# Mutating a minibinder against 7,8-dihydroneopterin aldolase

The target is 7,8-dihydroneopterin aldolase from Bacteroidales: MKCTVEVNGLKIHAFHGALPEERITGNLYSVDLSVQYPFEKALLTDNLDDTVNYARLCEIITTEMLVPSVLLEHVAGRIITAVNKDFPLCSGGKIRIAKTVPPICAVMDSCAVSIEW

The starting binder has 78 residues: GEEEEEEEFVGALFEFRFEGEPGKPRKATFELESKKGIKMKKEVNFSPDMSDDEVARAVTEARRSFYSNFKALLKQLQ

The predicted pose of the binder on its target:
């Protein structure tokens, strides 16, 4: 049996990118993260140590997103590494990081990166 | 090193998709999947104001960066 814990639509203001404006004023980002793990024991024992902790996932995302990177792929890689370190029994997951563009922005490059591992 | 990175691409599956027309929003999508099932996808949207040459150069550089970052990701995940 595999189970999934999900963080969906976590909004974080962060300062990723190559452009000076992106580093100074920042952008709003949306992060989705799902982690798969074998939690048959957690279903039986109701023990947080037997499952992936949602609150800890949010802490990992927030911590890494507040450290600026030029590339969203690099940020996503740091998050995956931290997840695998804290939850070594996870069997994989998916992360998506998207720069949210303001509705009235006439000229803007937007970017989203997804990684499944 | 460099030989190990090239071996990590053996059998990788990739897809590139480009959508849109000059004067309208345009989108490039890059996907790679390793033999071990690690997948990376990147979507880039280009402003309607960008010229065809600007978009082509941006796509070429985005593709190169995407491959390099995928190799780095595989190395990190072992």
């Amino acid at each position: 049996m595999k189970c999934t814990v999900e963080v969906n639509g976590l909004k974080i203001h962060a300062f990723h990118g190559a452009l000076p404006e992106e580093r100074i004023t920042g952008n709003l980002y949306s992060v989705d993260l799902s982690v798969q793990y074998p939690f048959e024991k957690a279903l039986l024992t109701d023990n947080l140590d037997d499952t992936v902790n949602y609150a800890r996932l949010c802490e990992i995302i927030t911590t890494e997103m507040l450290v600026p990177s030029v590339l969203l792929e690099h940020v996503a890689g740091r998050i995956i590494t931290a997840v695998n370190k804290d939850f070594p029994l996870c069997s994989g997951g998916k992360i998506r990081i998207a720069k949210t563009v303001p509705p009235i922005c006439a000229v803007m490059d937007s970017c989203a990166v997804s990684i499944e591992w | 090193g460099e030989e190990e990175e090239e071996e990590e691409f053996v059998g990788a599956l990739f897809e590139f998709r480009f959508e849109g027309e000059p004067g309208k929003p345009r989108k490039a999508t890059f996907e790679l999947e390793s033999k071990k099932g690690i997948k990376m996808k990147k979507e880039v949207n280009f402003s309607p104001d960008m010229s065809d040459d600007e978009v082509a150069r941006a796509v070429t550089e985005a593709r190169r960066s995407f491959y390099s970052n995928f190799k780095a990701l595989l190395k990190q995940l072992q």

Every structure and binding outcome here comes from computation, not from experiment.

## Methionine in place of Lys41

Binder Lys41, in the third strand, hydrogen-bonds backbone to backbone with target Ser114. Does methionine here give better affinity than the parent, our starting design, has?

Result: No, predicted affinity is about equal, so the parent stays. The backbone bond survives, as it needs no particular side chain. Binder Ile38 gains contact with target Trp117, while binder Lys39 loses its salt bridge to target Glu116.

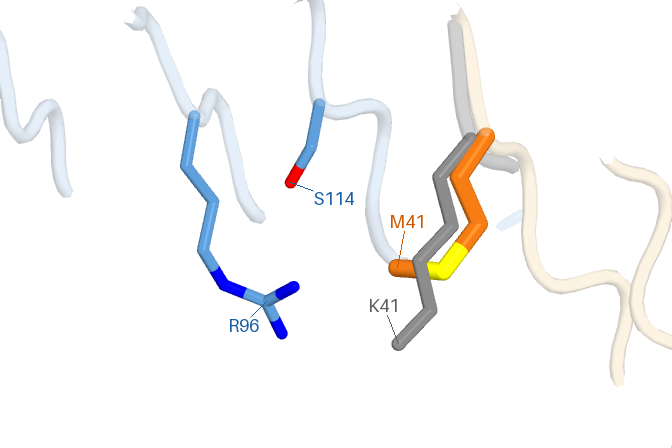
Methionine in place of Lys41 (old side chain gray, new orange), with target Arg96 and Ser114 in blue. Throughout, dashed lines are the polar contacts of just the one model drawn; some don't hold up in repeat predictions, and the text doesn't count them.

## Lysine in place of Ile38, glutamine in place of Ser47 and Asn69

Ile38 grazes target Glu116 and Trp117, loop residue Ser47 rests on target Val107, and Asn69, in the second helix, meets target Glu73. Would these mutations compromise the binder's hold?

Result: Yes, the predicted hold loosens. The mutant cannot be placed reliably on the target, so the contacts offer no explanation.

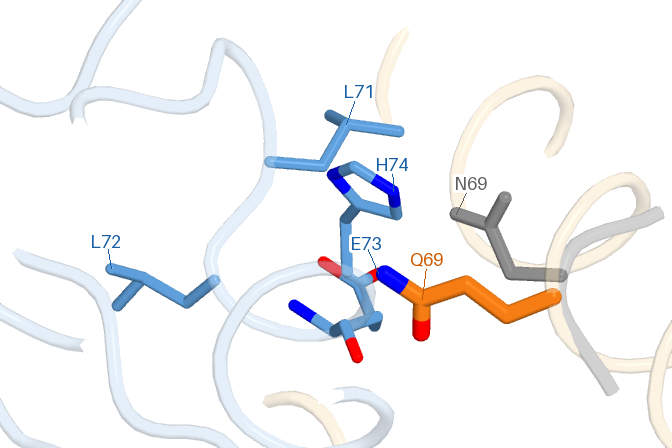
Glutamine in place of Asn69, overlaid on the parent's pose, near target Leu71, Glu73 and His74.

## Aspartate in place of Phe46, phenylalanine in place of Met50

Strand residue Phe46 brushes target Asp109, and loop residue Met50 has no steady partner. Suppose both mutations were introduced: what would happen to binding?

Result: It is predicted to weaken, with no trustworthy pose. Aspartate may repel target Asp109, or phenylalanine may crowd the loop.

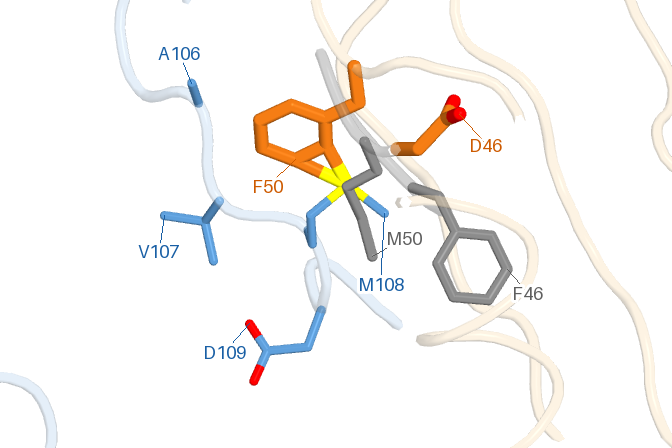
Aspartate in place of Phe46 and phenylalanine in place of Met50, beside target Ala106 through Asp109.

## Leucine in place of Lys42, proline in place of Ser47

Strand residue Lys42 lies against target Val113 and Glu73, forming a salt bridge with the latter. Ser47 touches target Val107. Does this pair give better affinity?

Result: Yes, predicted affinity improves, and the mutant becomes the parent. Leu42 gives up the salt bridge and only skims target Ala112 and Val113, but Pro47 spreads across target Val107, Met108 and Asp109.

Binder Val44 now reaches target Met108, binder Asn45 adds a backbone bond to target Asp109, and binder Asn69 meets target Leu71. The strand's end seems better seated, though neither mutation can claim sole credit.

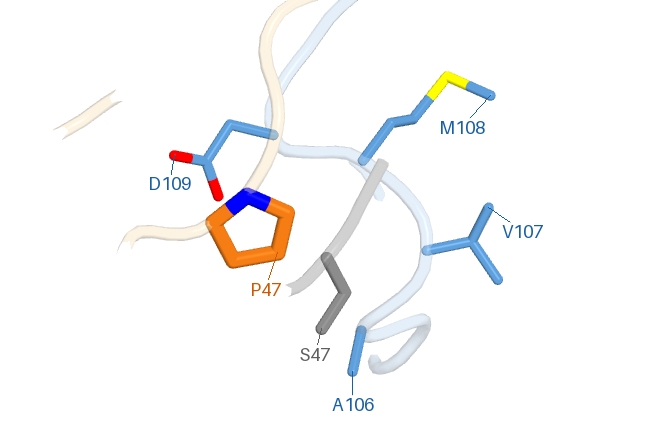
Proline in place of Ser47, beside target Val107, Met108 and Asp109.

## Lysine in place of Gly11

Gly11 sits in a binder loop without steady target contact. Would lysine here compromise the hold?

Result: Yes, the modelled hold weakens and the pose becomes uncertain. Contacts do not explain this. Glycine allows backbone angles that other residues resist, so the loop may need it to fold.

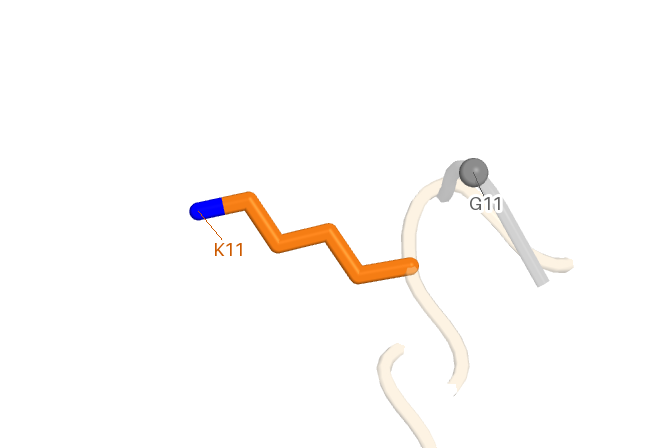
Lysine in place of Gly11, with no target residue close enough to draw.

## Histidine in place of Asn45, tryptophan in place of Leu73

Asn45 pairs its backbone with target Asp109 and Ser110 and also hydrogen-bonds to Ser110 through a side chain. Binder Leu73, in the second helix, leans on target Ile115. What would these mutations do to binding?

Result: Predicted binding weakens sharply, and no convincing pose emerges. Histidine may disturb the hydrogen bonding, or tryptophan may be too large for leucine's space.

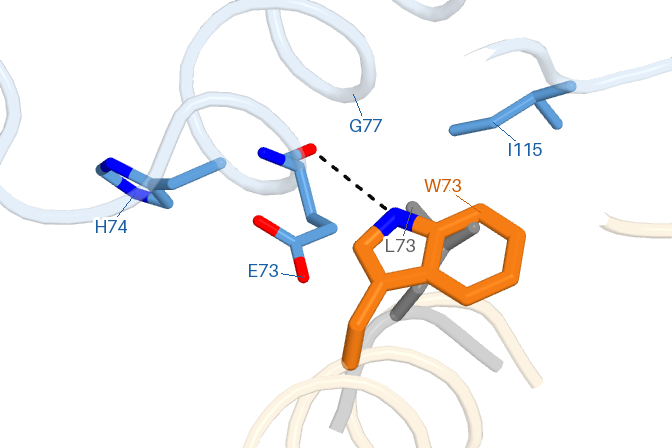
Tryptophan in place of binder Leu73, near target Glu73, His74, Gly77 and Ile115.

## Glutamate in place of Lys41, isoleucine in place of Val44, alanine in place of Thr60

In the current parent, Lys41 bonds to and rests on target Ser114, close to the like charge of target Lys94. Val44 contacts target Met108, while helix residue Thr60 has no steady partner. Does this trio give better affinity?

Result: Yes, predicted affinity rises, and all three carry forward. Glu41 keeps the backbone bond without the repulsion, Ile44 offers target Met108 a larger hydrophobic side chain, and Ala60 stays clear of the target. Charge relief may help, but methionine at 41 also removed the charge and changed little.

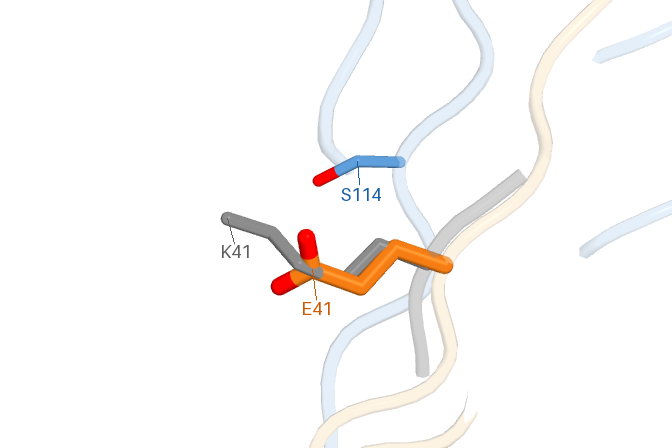
Glutamate in place of Lys41, opposite target Ser114.

## Isoleucine in place of Met40, aspartate in place of Asn45

Strand residue Met40 nestles against target Glu73, Val113 and Ile115, and Asn45 bonds with target Asp109 and Ser110. Would these mutations compromise the hold?

Result: Yes, the hold is predicted to slacken. Ile40 keeps target Val113 and Ile115 but no longer reaches Glu73. Asp45 retains the hydrogen bonds yet brings negative charge near target Asp109. Either could be responsible.

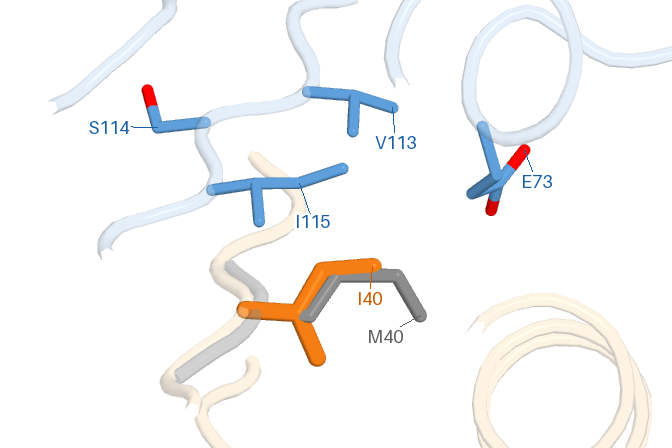
Isoleucine in place of Met40, facing target Glu73, Val113 and Ile115.

## Asparagine in place of Met40

Suppose only Met40 changed, at its contact with target Glu73, Val113 and Ile115. What would asparagine do to binding?

Result: Binding is expected to weaken, and the pose is unreliable. A short polar side chain probably covers valine and isoleucine poorly compared with long, nonpolar methionine.

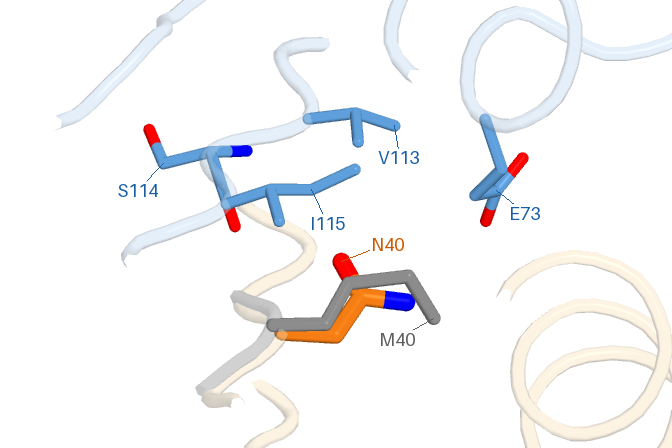
Asparagine in place of Met40, facing target Glu73, Val113 and Ile115.

## Methionine in place of Lys39, arginine in place of Glu41, serine in place of Pro47

Strand residue Lys39 contacts target Glu116 and pairs with its backbone, Glu41 bonds to target Ser114, and Pro47 lies on target Met108 and Asp109. Does this mutant have better affinity than the parent?

Result: No, predicted affinity is poorer. Met39 preserves the contacts, but Arg41 returns positive charge near target Lys94, and Ser47 trades proline's packing for a backbone bond to target Val107. Repulsion and lost packing are both plausible costs.

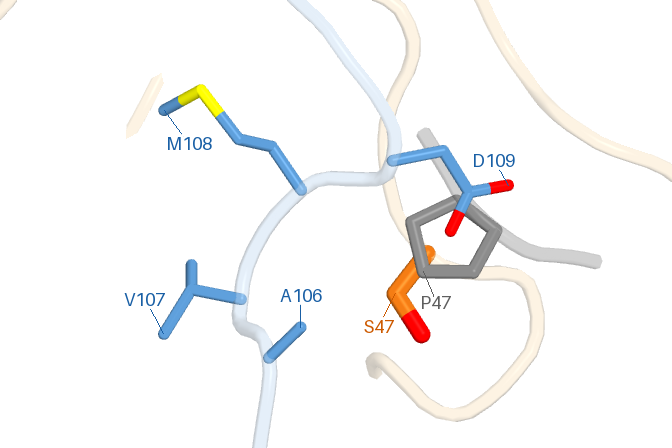
Serine in place of Pro47, beside target Val107, Met108 and Asp109.

## Tyrosine in place of Ile38, glutamate in place of Ile44

Ile38 now rests on target Trp117, and Ile44 on target Met108. Would these mutations compromise the hold?

Result: Yes, the computed hold is weaker. Tyr38 still meets target Trp117, but Glu44 leaves Met108 and merely grazes target Ser110 and Cys111. Binder Lys39 and Met50 also lose packing against target Glu116 and Val107, respectively. Swapping a hydrophobic contact for a charge is a likely contributor.

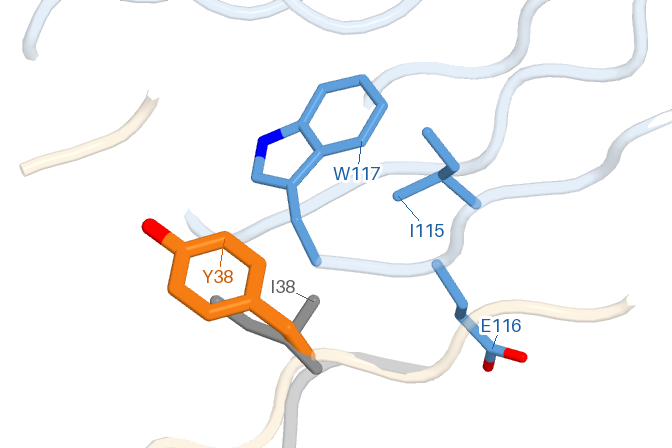
Tyrosine in place of Ile38, near target Ile115, Glu116 and Trp117.

## Aspartate in place of Met40, valine in place of Glu41

Met40 covers target Glu73, Val113 and Ile115, while Glu41 pairs with the backbone of target Ser114. Suppose both were replaced: how would binding respond?

Result: Predicted binding drops steeply, leaving no dependable pose. Aspartate would put a negative charge against hydrophobic residues and beside target Glu73. That fits the other losses at position 40, although valine's share is unknown.

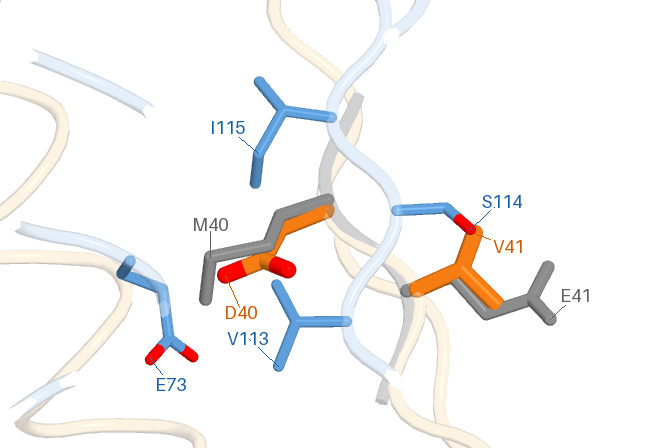
Aspartate in place of Met40 and valine in place of Glu41, near target Glu73 and Val113 through Ile115.

## Alanine in place of Met50

In this parent, Met50 presses on target Val107. Does alanine give better affinity?

Result: Yes, modelled affinity improves, making this the new parent. Ala50 has only light contact with target Val107, but binder Glu54 now reaches that valine and binder Phe46 settles on target Met108. Binder Lys39 loses packing on target Glu116. The smaller side chain may let its neighbors approach, consistent with the earlier setback involving bulky phenylalanine here.

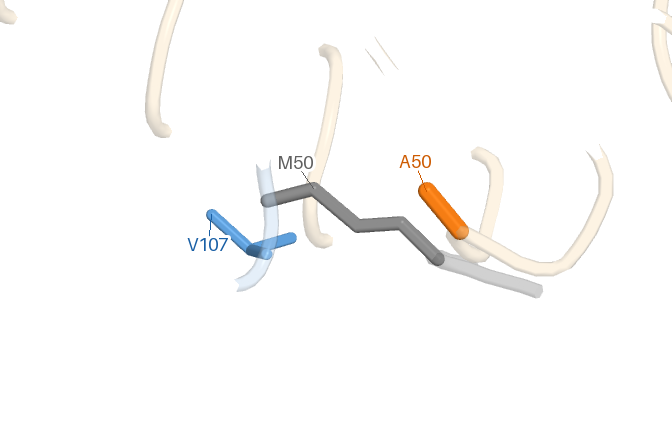
Alanine in place of Met50, beside target Val107.

## Leucine in place of Phe46, glutamine in place of Asn69, alanine in place of Leu77

Phe46 contacts target Met108. Asn69 touches target Leu71 and hydrogen-bonds to target Glu73, and binder Leu77 lies against Gly77 and Ile80 in a target helix. Would these mutations compromise the hold?

Result: Yes, the predicted loss is large, and the mutant finds no clear placement. Shrinking two hydrophobic side chains could leave gaps, while glutamine's extra length could misalign the hydrogen bond. The effects cannot be separated.

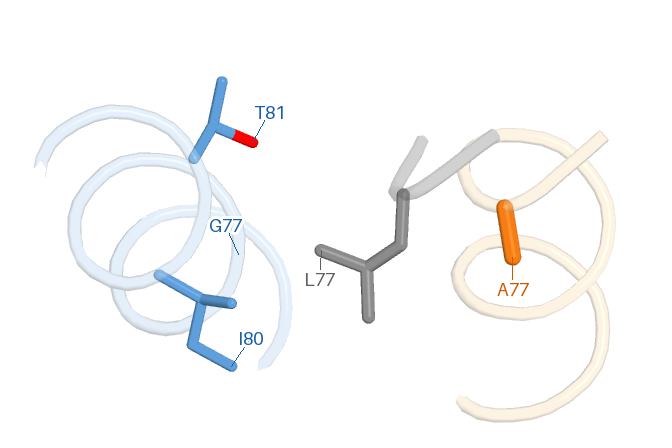
Alanine in place of binder Leu77, overlaid on the parent's pose, near target Gly77, Ile80 and Thr81.

## Serine in place of Leu73 and Gln76

Binder Leu73 contacts target Ile115. Gln76, on the same binder helix, lies over target His74 and Gly77 and hydrogen-bonds to the His74 backbone. What would two serines do to binding?

Result: It is predicted to become much weaker, with the pose in doubt. Serine is probably too short to replace either the hydrophobic contact or the hydrogen bond.

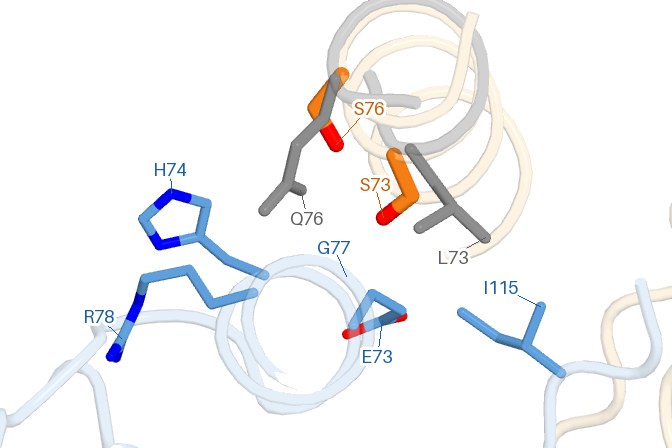
Serine in place of binder Leu73 and Gln76, near target His74, Gly77 and Ile115.

## Threonine in place of Gln76

Here only Gln76 changes, where it meets target His74 and Gly77. Does threonine give better affinity?

Result: No, predicted affinity falls. Thr76 touches target Gly77 but loses both the packing and the hydrogen bond with His74, and binder Leu77 slips off target Gly77. Glutamine's reach appears to matter, and threonine is also less suited to helices.

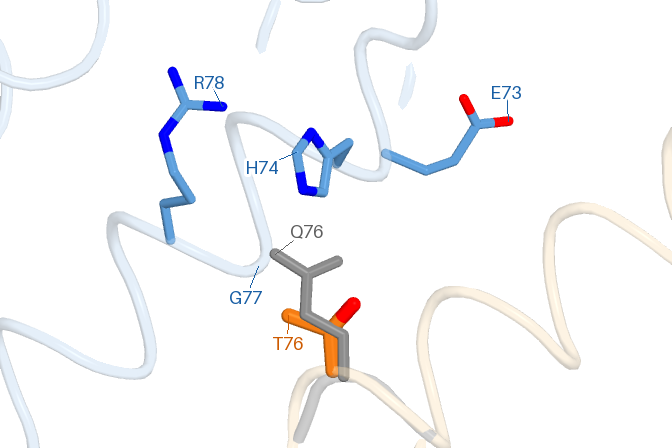
Threonine in place of Gln76, near target His74 and Gly77.

## Lysine in place of Pro47

Pro47 rests on target Met108 and Asp109. Would lysine compromise the hold?

Result: Unlikely; the hold is predicted to tighten, and this mutant becomes the parent. Lys47 stretches along target Ala106 through Asp109, forming a backbone bond with Val107 and a salt bridge with Asp109. The serine mutant had that backbone bond too, so the long side chain and its positive tip probably make the difference.

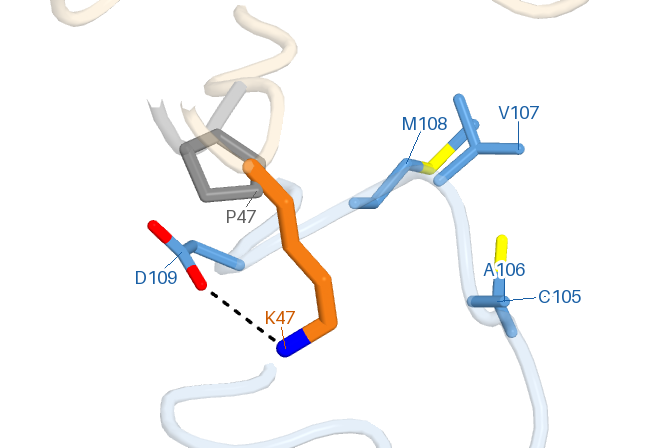
Lysine in place of Pro47, alongside target Ala106 through Asp109.

## Proline in place of Glu43

Strand residue Glu43 forms a salt bridge with target Arg96 and a backbone bond with target Ala112. Suppose proline were introduced: what would happen to binding?

Result: Predicted binding deteriorates greatly, and no credible pose remains. Proline has neither a charge nor a backbone NH, so it probably breaks both the salt bridge and the strand pairing.

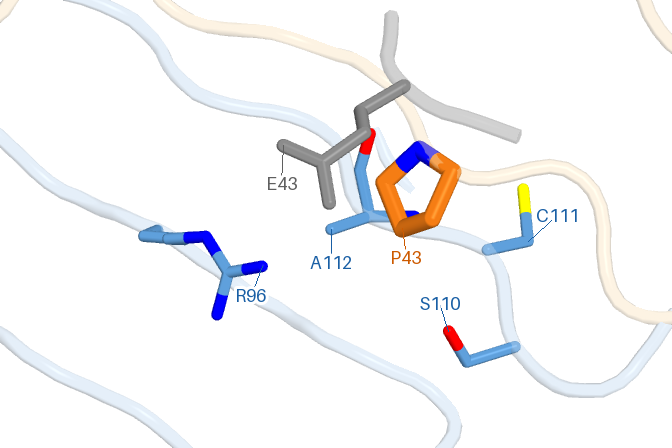
Proline in place of Glu43, overlaid on the parent's pose, near target Arg96 and Ala112.

## What this target wants from a binder

The best design carries Glu41, Leu42, Ile44, Lys47, Ala50 and Ala60. It has a confidently modelled interface and far better predicted binding than the start.

Its sequence is: GEEEEEEEFVGALFEFRFEGEPGKPRKATFELESKKGIKMELEINFKPDASDDEVARAVAEARRSFYSNFKALLKQLQ

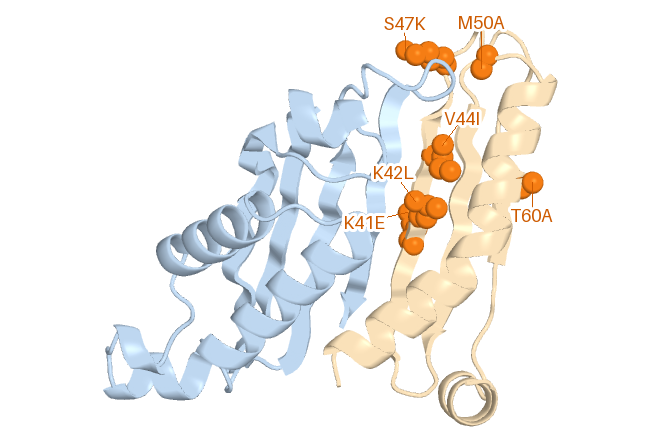
The final complex, with the target pale blue, the binder pale orange and the mutated side chains as orange spheres.

The predictions favor a binder strand that pairs through positions 39, 41, 43 and 45 with the target's backbone from Glu116 back to Asp109. They favor long, nonpolar methionine at 40 against target Ile115, and hydrophobic residues at 44 and 46 against target Met108. The preferred charges complement the target: glutamate at 43 for Arg96, lysine at 47 for Asp109 and, less certainly, glutamate at 41 near Lys94. A small residue at 50 seems to make room around target Val107.

On the binder's helix, glutamine at 76 is favored for reaching target His74. Leucines at 73 and 77 cover target Ile115 and Ile80, though they were only mutated alongside other positions.

The predictions argue against proline within the paired strand, short polar or acidic residues at 40 and 44, and shorter side chains on the helix's contact face. They also favor keeping binder Gly11, even though it makes no steady contact with the target.